User: A phenylalanine on a helix stands out at this site on a bacterial nucleotidyltransferase family protein. How does the starting nanobody meet it?

Target: MNPAECIREHMPELRDEYLVSKIGIFGSYARGEANNASDVDVLVEFSRPVDLFHFISLQERLAEILGRKVDLATPRALKPLIKDQILREVLYL

Starting nanobody: QVQLVESGGGSVQAGGSLRLSCAASGSISSFDVMGWYRQAPGKQRELVAAILRDGGLYYADFVKGRFTISRDNAKNTVYLQMNSLKPEDTAVYYCKALVRDSGRRPRIENYWGQGTQVTVSS

Here is the predicted structure of the unmutated complex.
């Protein structure tokens, strides 16, 4: 099952328990360049401010759901030089 | 199961120091993050400092270099050295750990300690 479908299946939990308001996939999976060893790049926005523990908990829960390492980011944390590229390629779910 | 036990709290005059300890015990595969929260009366619990598995460190802005978090992996213990204490640091301090279960299908679990009181007199 591809990462997008796995995440969609868990959207109620992500929204209700992890405060996710917007979530998408970017990087190699969004570009169709991923293999079975690729990390999954995930872009997330929250319905209210969260702290480091919450952020890491979500990252690890997504890794559990997807069965592979997840690199979680927020738009605010993206470096300006790559932010435009990521926002153009992101596949929001 | 994982149990977190804090110690080292107490009363101190402004400008003084305290060292908090949090010892973790139980069935632990690894810690993704360990850290300290605090809660003053009538306020929300807030993150003070954290240390990640890879050694990365986080400090809240209000710490301003006064506190140092460290970890002794051999003892499964995290410490918070608190220097230059101010009356506004008065709170219950809670240890928190994000732990990977050592079971057949590892799961991420959050654990809290019971809290230790820190009181800073002016």
């Amino acid at each position: 099952m591809n990462p997008a479908e796995c995440i969609r299946e868990h959207m109620p939990e992500l929204r209700d328990e992890y405060l996710v308001s917007k979530i998408g996939i970017f990087g190699s999976y969004a570009r169709g360049e991923a293999n079975n060893a690729s990390d999954v790049d995930v872009l997330v926005e929250f319905s209210r401010p969260v702290d480091l523990f919450h952020f890491i908990s979500l990252q690890e829960r997504l890794a559990e759901i997807l069965g592979r390492k997840v690199d979680l980011a927020t738009p605010r944390a993206l470096k300006p030089l790559i932010k435009d590229q990521i926002l153009r390629e992101v596949l929001y779910l | 199961q994982v149990q977190l036990v804090e110690s080292g709290g107490g009363s101190v005059q402004a400008g003084g120091s305290l060292r908090l300890s949090c010892a973790a015990s139980g069935s632990i595969s690894s810690f993704d993050v360990m850290g300290w929260y605090r809660q003053a009366p009538g306020k929300q619990r807030e993150l003070v400092a954290a240390i990640l598995r890879d050694g990365g460190l986080y400090y809240a802005d209000f710490v301003k270099g006064r506190f140092t978090i460290s970890r002794d992996n051999a003892k499964n213990t995290v410490y918070l050295q608190m220097n230059s204490l101010k009356p506004e640091d008065t709170a219950v301090y809670y240890c928190k750990a994000l732990v990977r279960d050592s079971g057949r299908r590892p799961r991420i679990e959050n654990y809290w300690g019971q809290g230790t009181q820190v009181t800073v007199s002016s």

Expert: With each chain numbered sequentially, the target's Phe53 lies against the binder's Val33, Tyr37, Leu47 and Lys96. Nearby on the target are nonpolar Leu52 and Ile56, then Ser57 and charged Glu60, Arg61 and Glu64. All structures and binding effects here are computed, and none has been checked by experiment.

User: What does Gly35Ala + Asn110Leu do to the binder?

Expert: It is predicted to weaken binding sharply. Gly35 in CDR1 and Asn110 in CDR3 only graze the target's Phe53, yet the variant has no reliable placement. Crowding or lost polarity could be responsible.

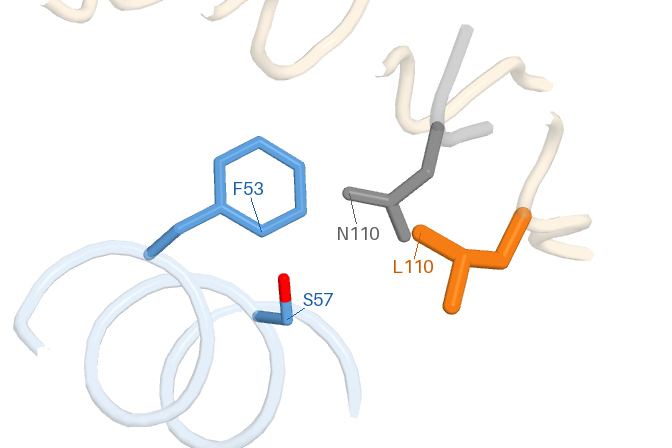
Asn110Leu near the target's Phe53 and Ser57, with old side chains gray, new ones orange and target residues blue. In every panel, a dashed line is a polar contact in that particular model; the text goes by what most predictions agree on, which may be fewer bonds.

User: And Asp32Phe + Val33Leu in CDR1?

Expert: This pair is predicted to boost binding and enters the parent sequence. Phe32 rests against the target's Glu60 without aspartate's like charge, while the longer Leu33 adds target Leu52 to its Phe53 and Ile56 contacts. The binder's Arg100 switches its salt bridge from Glu60 to Glu64. Less repulsion and fuller packing may both contribute.

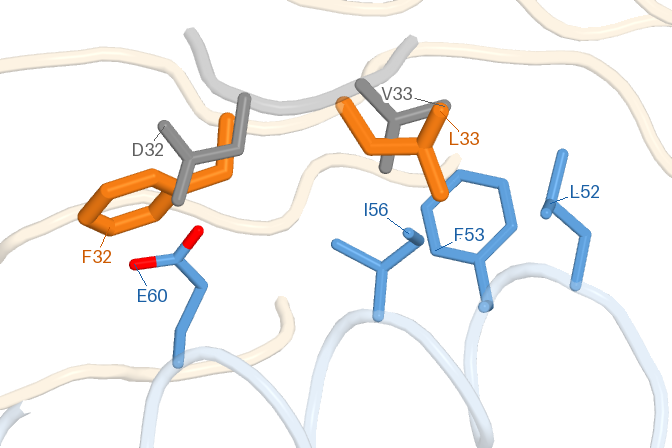
Val33Leu and Asp32Phe beside the target's Leu52, Phe53, Ile56 and Glu60.

User: What about Leu33Val + Gly35Val + Arg100Tyr?

Expert: It is predicted to be very harmful, and the model cannot settle on a complex. The mutations shorten Leu33, add bulk near the target's Phe53 and remove the charge paired with its Glu64. Any of these might matter.

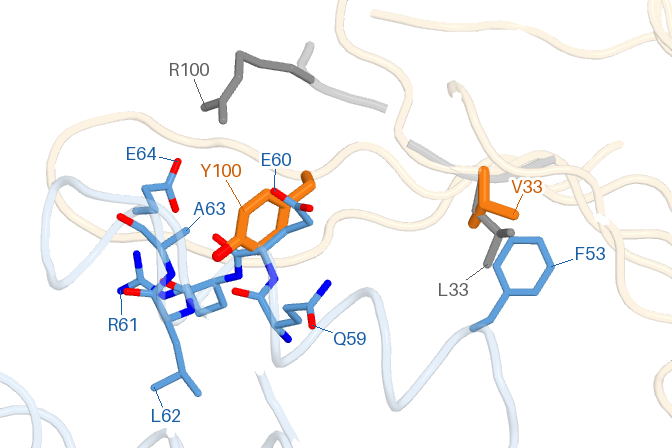
Leu33Val and Arg100Tyr overlaid on the parent's pose, near target Phe53, Glu60 and Glu64.

User: How does Ala97Ser + Leu98Val + Ile108Leu in CDR3 fare?

Expert: It is predicted to diminish binding greatly, leaving no dependable pose. In the parent sequence, Leu98 covers the target's Phe53, Ile56 and Ser57, and Ile108 meets Glu60 and Glu64. Exact shape may matter here, though the added hydroxyl at 97 could also interfere.

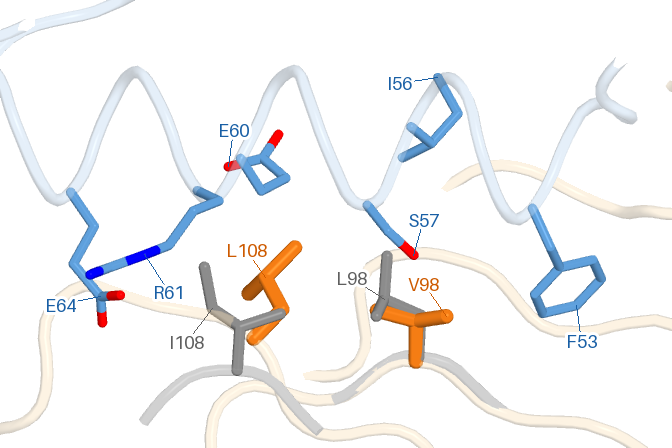
Leu98Val and Ile108Leu overlaid on the parent's pose, by target Phe53, Ile56, Glu60 and Glu64.

User: And Phe32Lys + Ala97Phe + Leu98Ser?

Expert: These are predicted to weaken binding severely, with no credible docking. Lysine could in principle pair with the target's Glu60, but serine gives up Leu98's nonpolar surface, and a ring at 97 may not fit.

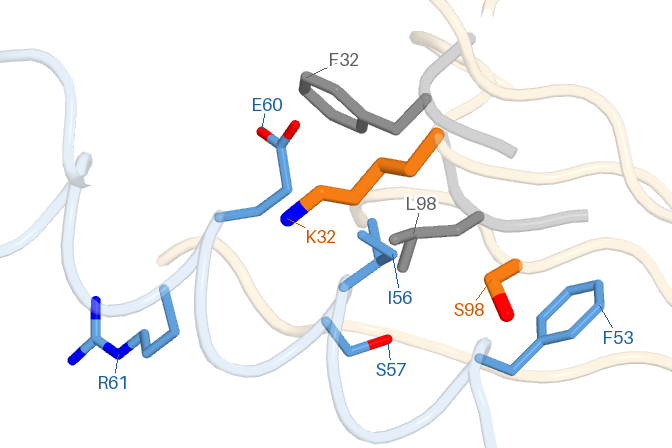
Leu98Ser and Phe32Lys near the target's Phe53, Ile56, Ser57 and Glu60.

User: What happens with Glu109Arg + Asn110His?

Expert: The pair is predicted to be harmless but no help, so it is not kept. Position 109 has no lasting target contact with either charge. His110 trades asparagine's hydrogen bond to the target's Ser57 for light contact with Phe53 and Ser57, suggesting that bond is dispensable.

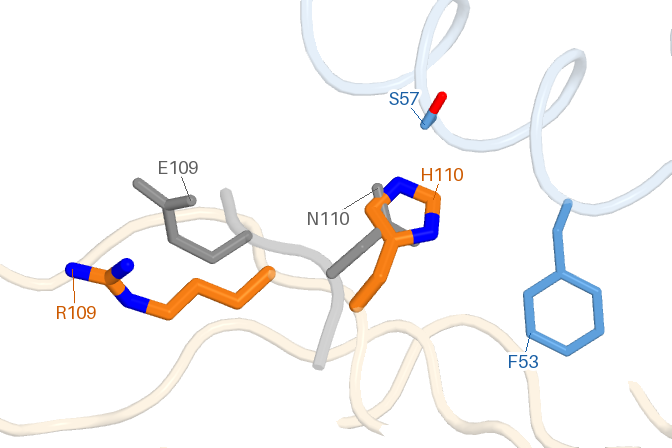
Asn110His and Glu109Arg with the target's Phe53 and Ser57.

User: And Leu33Trp + Ile108Asn?

Expert: This variant is predicted to be strongly harmful, and its placement is uncertain. Tryptophan may be too large for Leu33's niche among the target's Leu52, Phe53 and Ile56, while asparagine offers less nonpolar surface than Ile108.

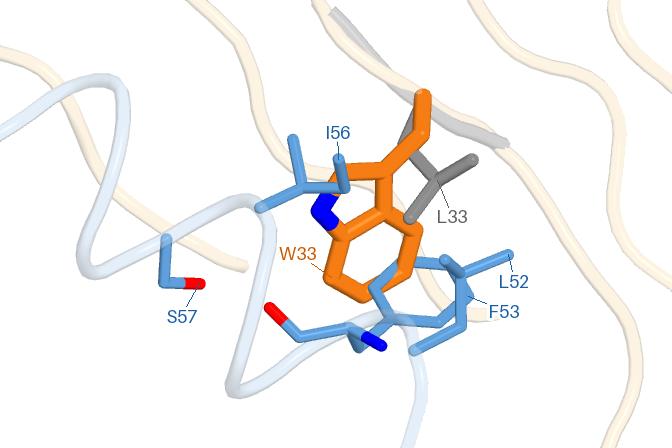
Leu33Trp overlaid on the parent's pose, against target Leu52, Phe53 and Ile56.

User: What about Phe32Tyr + Leu52Gln + Asn110Arg?

Expert: It is predicted to diminish binding. Tyr32 still lies against the target's Glu60. In CDR2, Gln52 brushes target Ile56 but no longer target Leu52, and Arg110 loses the hydrogen bond to Ser57. Polarity beside the nonpolar patch may cost something, though these small shifts identify no clear cause.

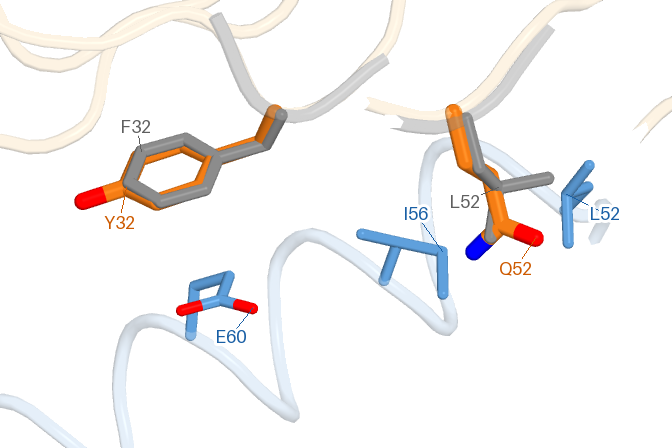
Phe32Tyr and Leu52Gln near the target's Leu52, Ile56 and Glu60.

User: And Phe31Ile + Arg104Pro + Asn110His?

Expert: The combination is predicted to strengthen binding and becomes the parent sequence. His110 gives up the bond to the target's Ser57 and now leans on Phe53, while the binder's Arg100 and Ile108 gain packing against Glu64 and Arg61, respectively. Positions 31 and 104 make no stable target contact before or after, but may shape the loops. Histidine brought no gain alongside Glu109Arg, so it cannot take sole credit.

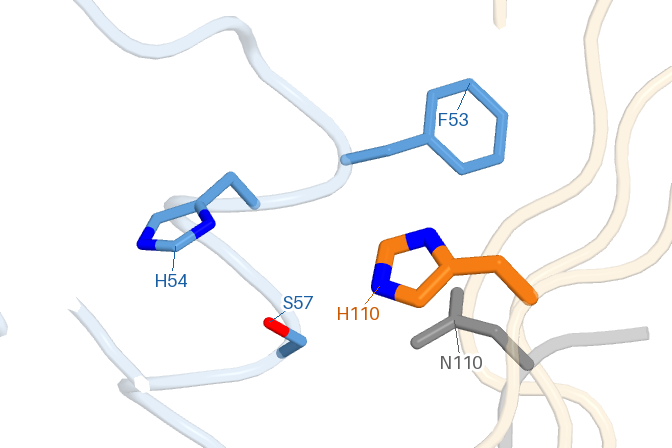
Asn110His beside the target's Phe53, His54 and Ser57.

User: How about Leu33Ser + Arg100Glu + Ile108Arg?

Expert: It is predicted to weaken binding drastically, and no convincing complex forms. Serine strips away Leu33's nonpolar bulk, Glu100 would face the target's Glu64, and Arg108 would approach its Arg61. Both lost packing and repulsion are plausible.

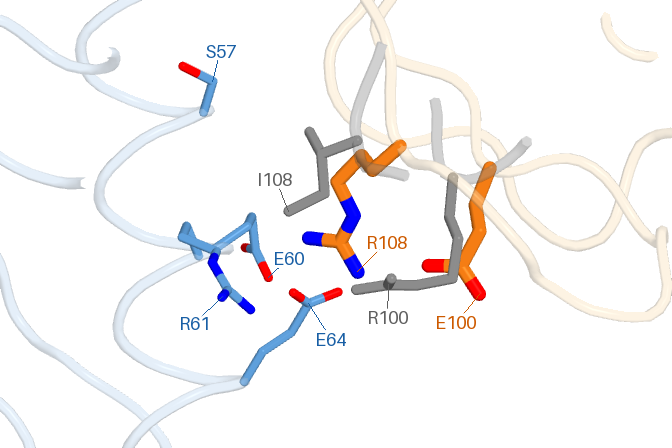
Ile108Arg and Arg100Glu overlaid on the parent's pose, by target Glu60, Arg61 and Glu64.

User: And Tyr58Thr + Arg100Asn?

Expert: The pair is predicted to be very harmful. Thr58 in CDR2 still touches the target's Leu52, though with a smaller side chain. Asn100 hydrogen-bonds to Glu60 and Glu64 in place of arginine's salt bridge and packing at Glu64. Neutral bonds may be a poor substitute, or the tyrosine ring may be missed.

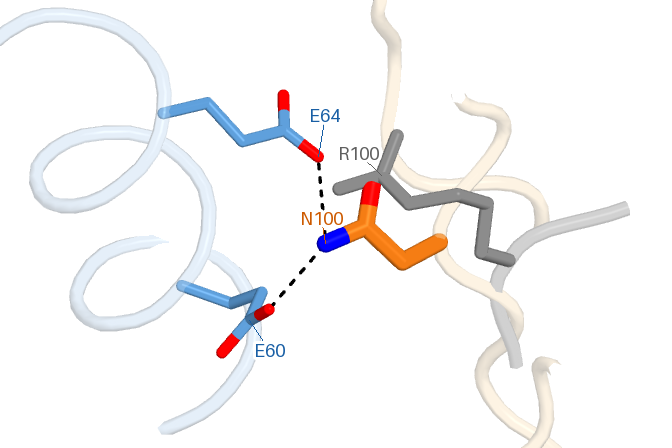
Arg100Asn with the target's Glu60 and Glu64.

User: What does Met34Thr + Tyr58Leu + Lys96Tyr do?

Expert: It is predicted to diminish binding steeply, with no trustworthy pose. Tyr58 and Lys96 normally touch the target's Leu52 and Phe53, respectively. Met34 hardly reaches the target, so replacing it might instead disturb the nanobody's core.

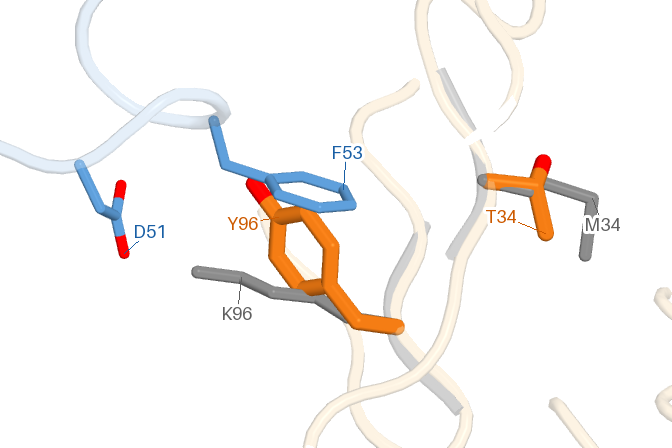
Lys96Tyr and Met34Thr overlaid on the parent's pose, near target Asp51 and Phe53.

User: And Phe32Arg + Lys96Ile + Ile108Asp?

Expert: These are predicted to be highly harmful, leaving the docking unresolved. Asp108 would put negative charge beside the target's Glu60 and Glu64, and Ile96 may not follow Phe53 as lysine's flexible chain does. Any attraction between Arg32 and Glu60 seems insufficient.

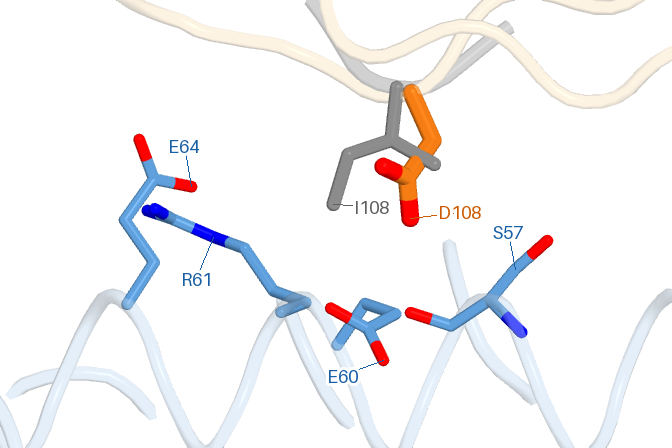
Ile108Asp near the target's Ser57, Glu60, Arg61 and Glu64.

User: What about Ala97Pro + Leu98Ile?

Expert: It is predicted to weaken binding substantially. Ile98 keeps the target's Phe53 and Ser57 but loses Ile56, and Pro97 loses alanine's faint Phe53 contact. The binder's Leu33 leaves target Leu52, and His110 shifts from Phe53 to bond with Ser57. Although the binder's Ala50 gains Phe53, proline or the altered branching probably distorts the fit.

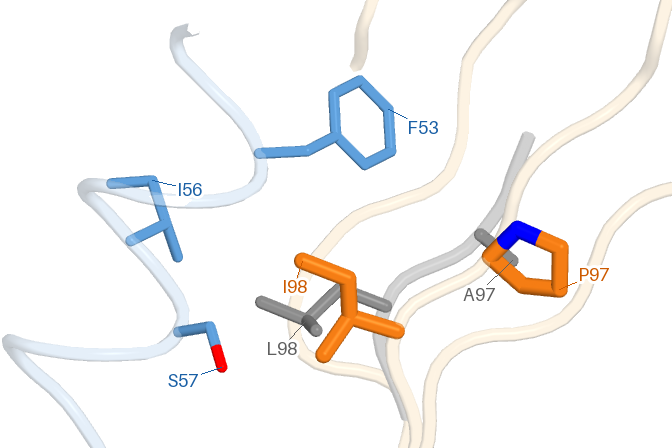
Leu98Ile and Ala97Pro by the target's Phe53, Ile56 and Ser57.

User: And Leu33Phe + Leu52Phe?

Expert: Together they are predicted to diminish binding heavily. Phe33 retains the target's Leu52 and Phe53 but misses Ile56, which the binder's residue 52 still touches. Ile108 loses Glu64 and His110 loses Phe53, suggesting that the added bulk displaces CDR3 from the target.

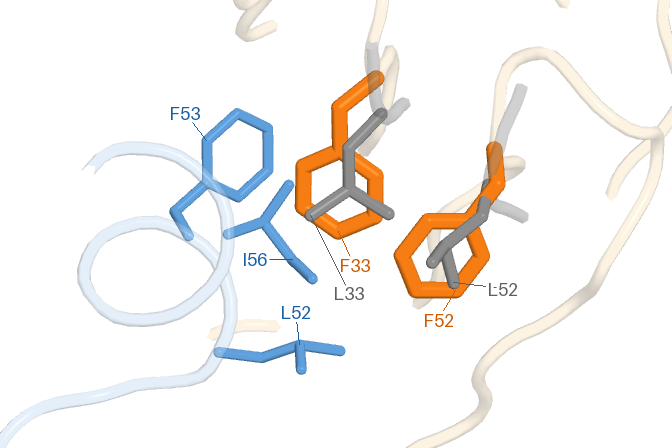
Leu33Phe and Leu52Phe against the target's Leu52, Phe53 and Ile56.

User: How does Arg53Asn + His110Ile fare?

Expert: It is predicted to be harmful. The binder's Arg53 in CDR2 forms a salt bridge with the target's Glu60, and His110 rests on Phe53. Neither replacement holds a target contact, and Arg100 packs less against Glu64. Any of these losses could contribute.

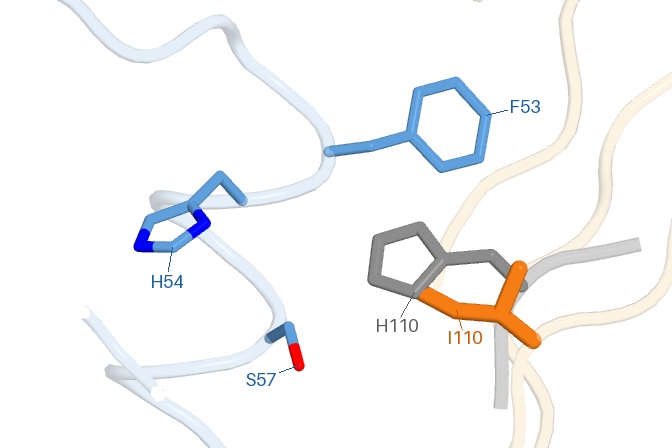
His110Ile near the target's Phe53, His54 and Ser57.

User: And Ala50Arg + Arg100Ile?

Expert: This variant is predicted to weaken binding greatly and lacks a reliable pose. Arginine brings bulk and charge where Ala50 in CDR2 just skims the target's Leu52 and Phe53, while Ile100 cannot form a salt bridge with Glu64.

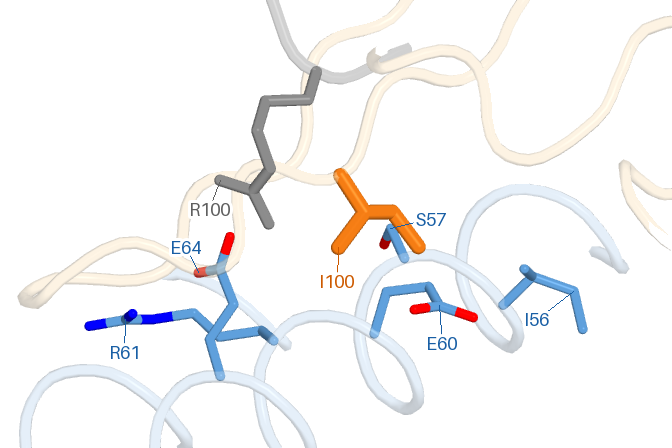
Arg100Ile overlaid on the parent's pose, near target Glu60, Arg61 and Glu64.

User: What about Leu33Asp + Arg53Val?

Expert: The pair is predicted to be severely harmful, with no settled binding arrangement. Aspartate would bury a charge in the target's nonpolar patch, and valine removes a partner for its Glu60. Both are likely liabilities.

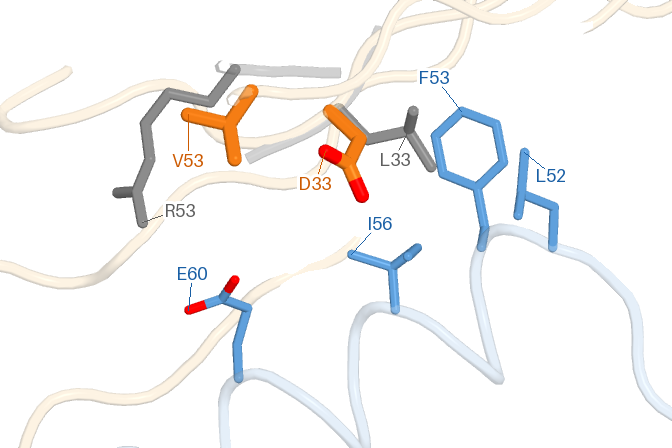
Leu33Asp and Arg53Val overlaid on the parent's pose, by target Leu52, Phe53, Ile56 and Glu60.

User: And Phe32Asp + Leu33Val?

Expert: Restoring these starting residues is predicted to diminish binding sharply. Asp32 again confronts the target's Glu60, Val33 loses target Leu52, and the binder's Arg100 swings from Glu64 back to Glu60. This supports the value of Phe32 and Leu33 as a pair, without separating them.

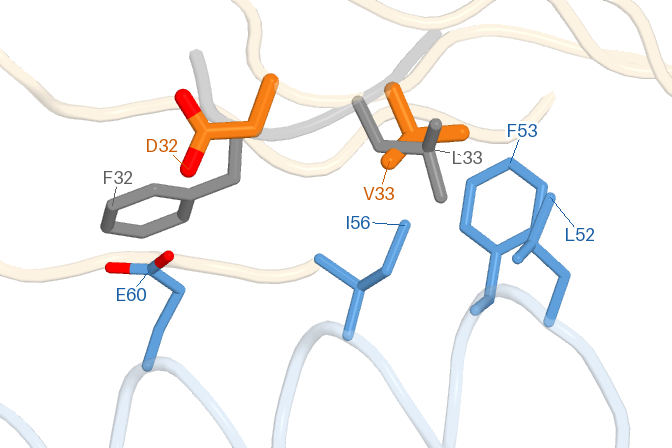
Leu33Val and Phe32Asp beside the target's Leu52, Phe53, Ile56 and Glu60.

User: Which design comes out best overall?

Expert: The one carrying Phe31Ile + Asp32Phe + Val33Leu + Arg104Pro + Asn110His. It is predicted to strengthen binding greatly over the start, with moderate confidence in the modeled interface.

Final nanobody: QVQLVESGGGSVQAGGSLRLSCAASGSISSIFLMGWYRQAPGKQRELVAAILRDGGLYYADFVKGRFTISRDNAKNTVYLQMNSLKPEDTAVYYCKALVRDSGPRPRIEHYWGQGTQVTVSS

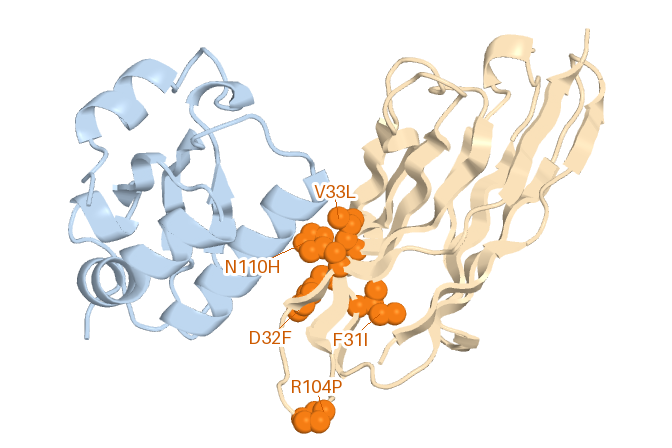
The final complex, with the target pale blue, the binder pale orange and side chains changed from the start as orange spheres.

User: What does this target want from a binder?

Expert: The predictions favor closely fitted nonpolar cover for the target's Leu52, Phe53 and Ile56. Binder leucines at 33 and 98 lie at the center, surrounded by Leu47, Leu52, Tyr58, Lys96, His110 and Tyr37, which also hydrogen-bonds to target Asp51. At the target's charged end, they favor binder Arg53 and Arg100 pairing with Glu60 and Glu64, with uncharged Phe32 and Ile108 packed alongside.

They disfavor acidic residues at binder positions 32, 100 and 108, shorter, polar or aromatic replacements for Leu33, reshaping Leu98, and enlarging Gly35, Ala50 or Ala97. Because every variant combines mutations, these preferences for individual positions remain inferences.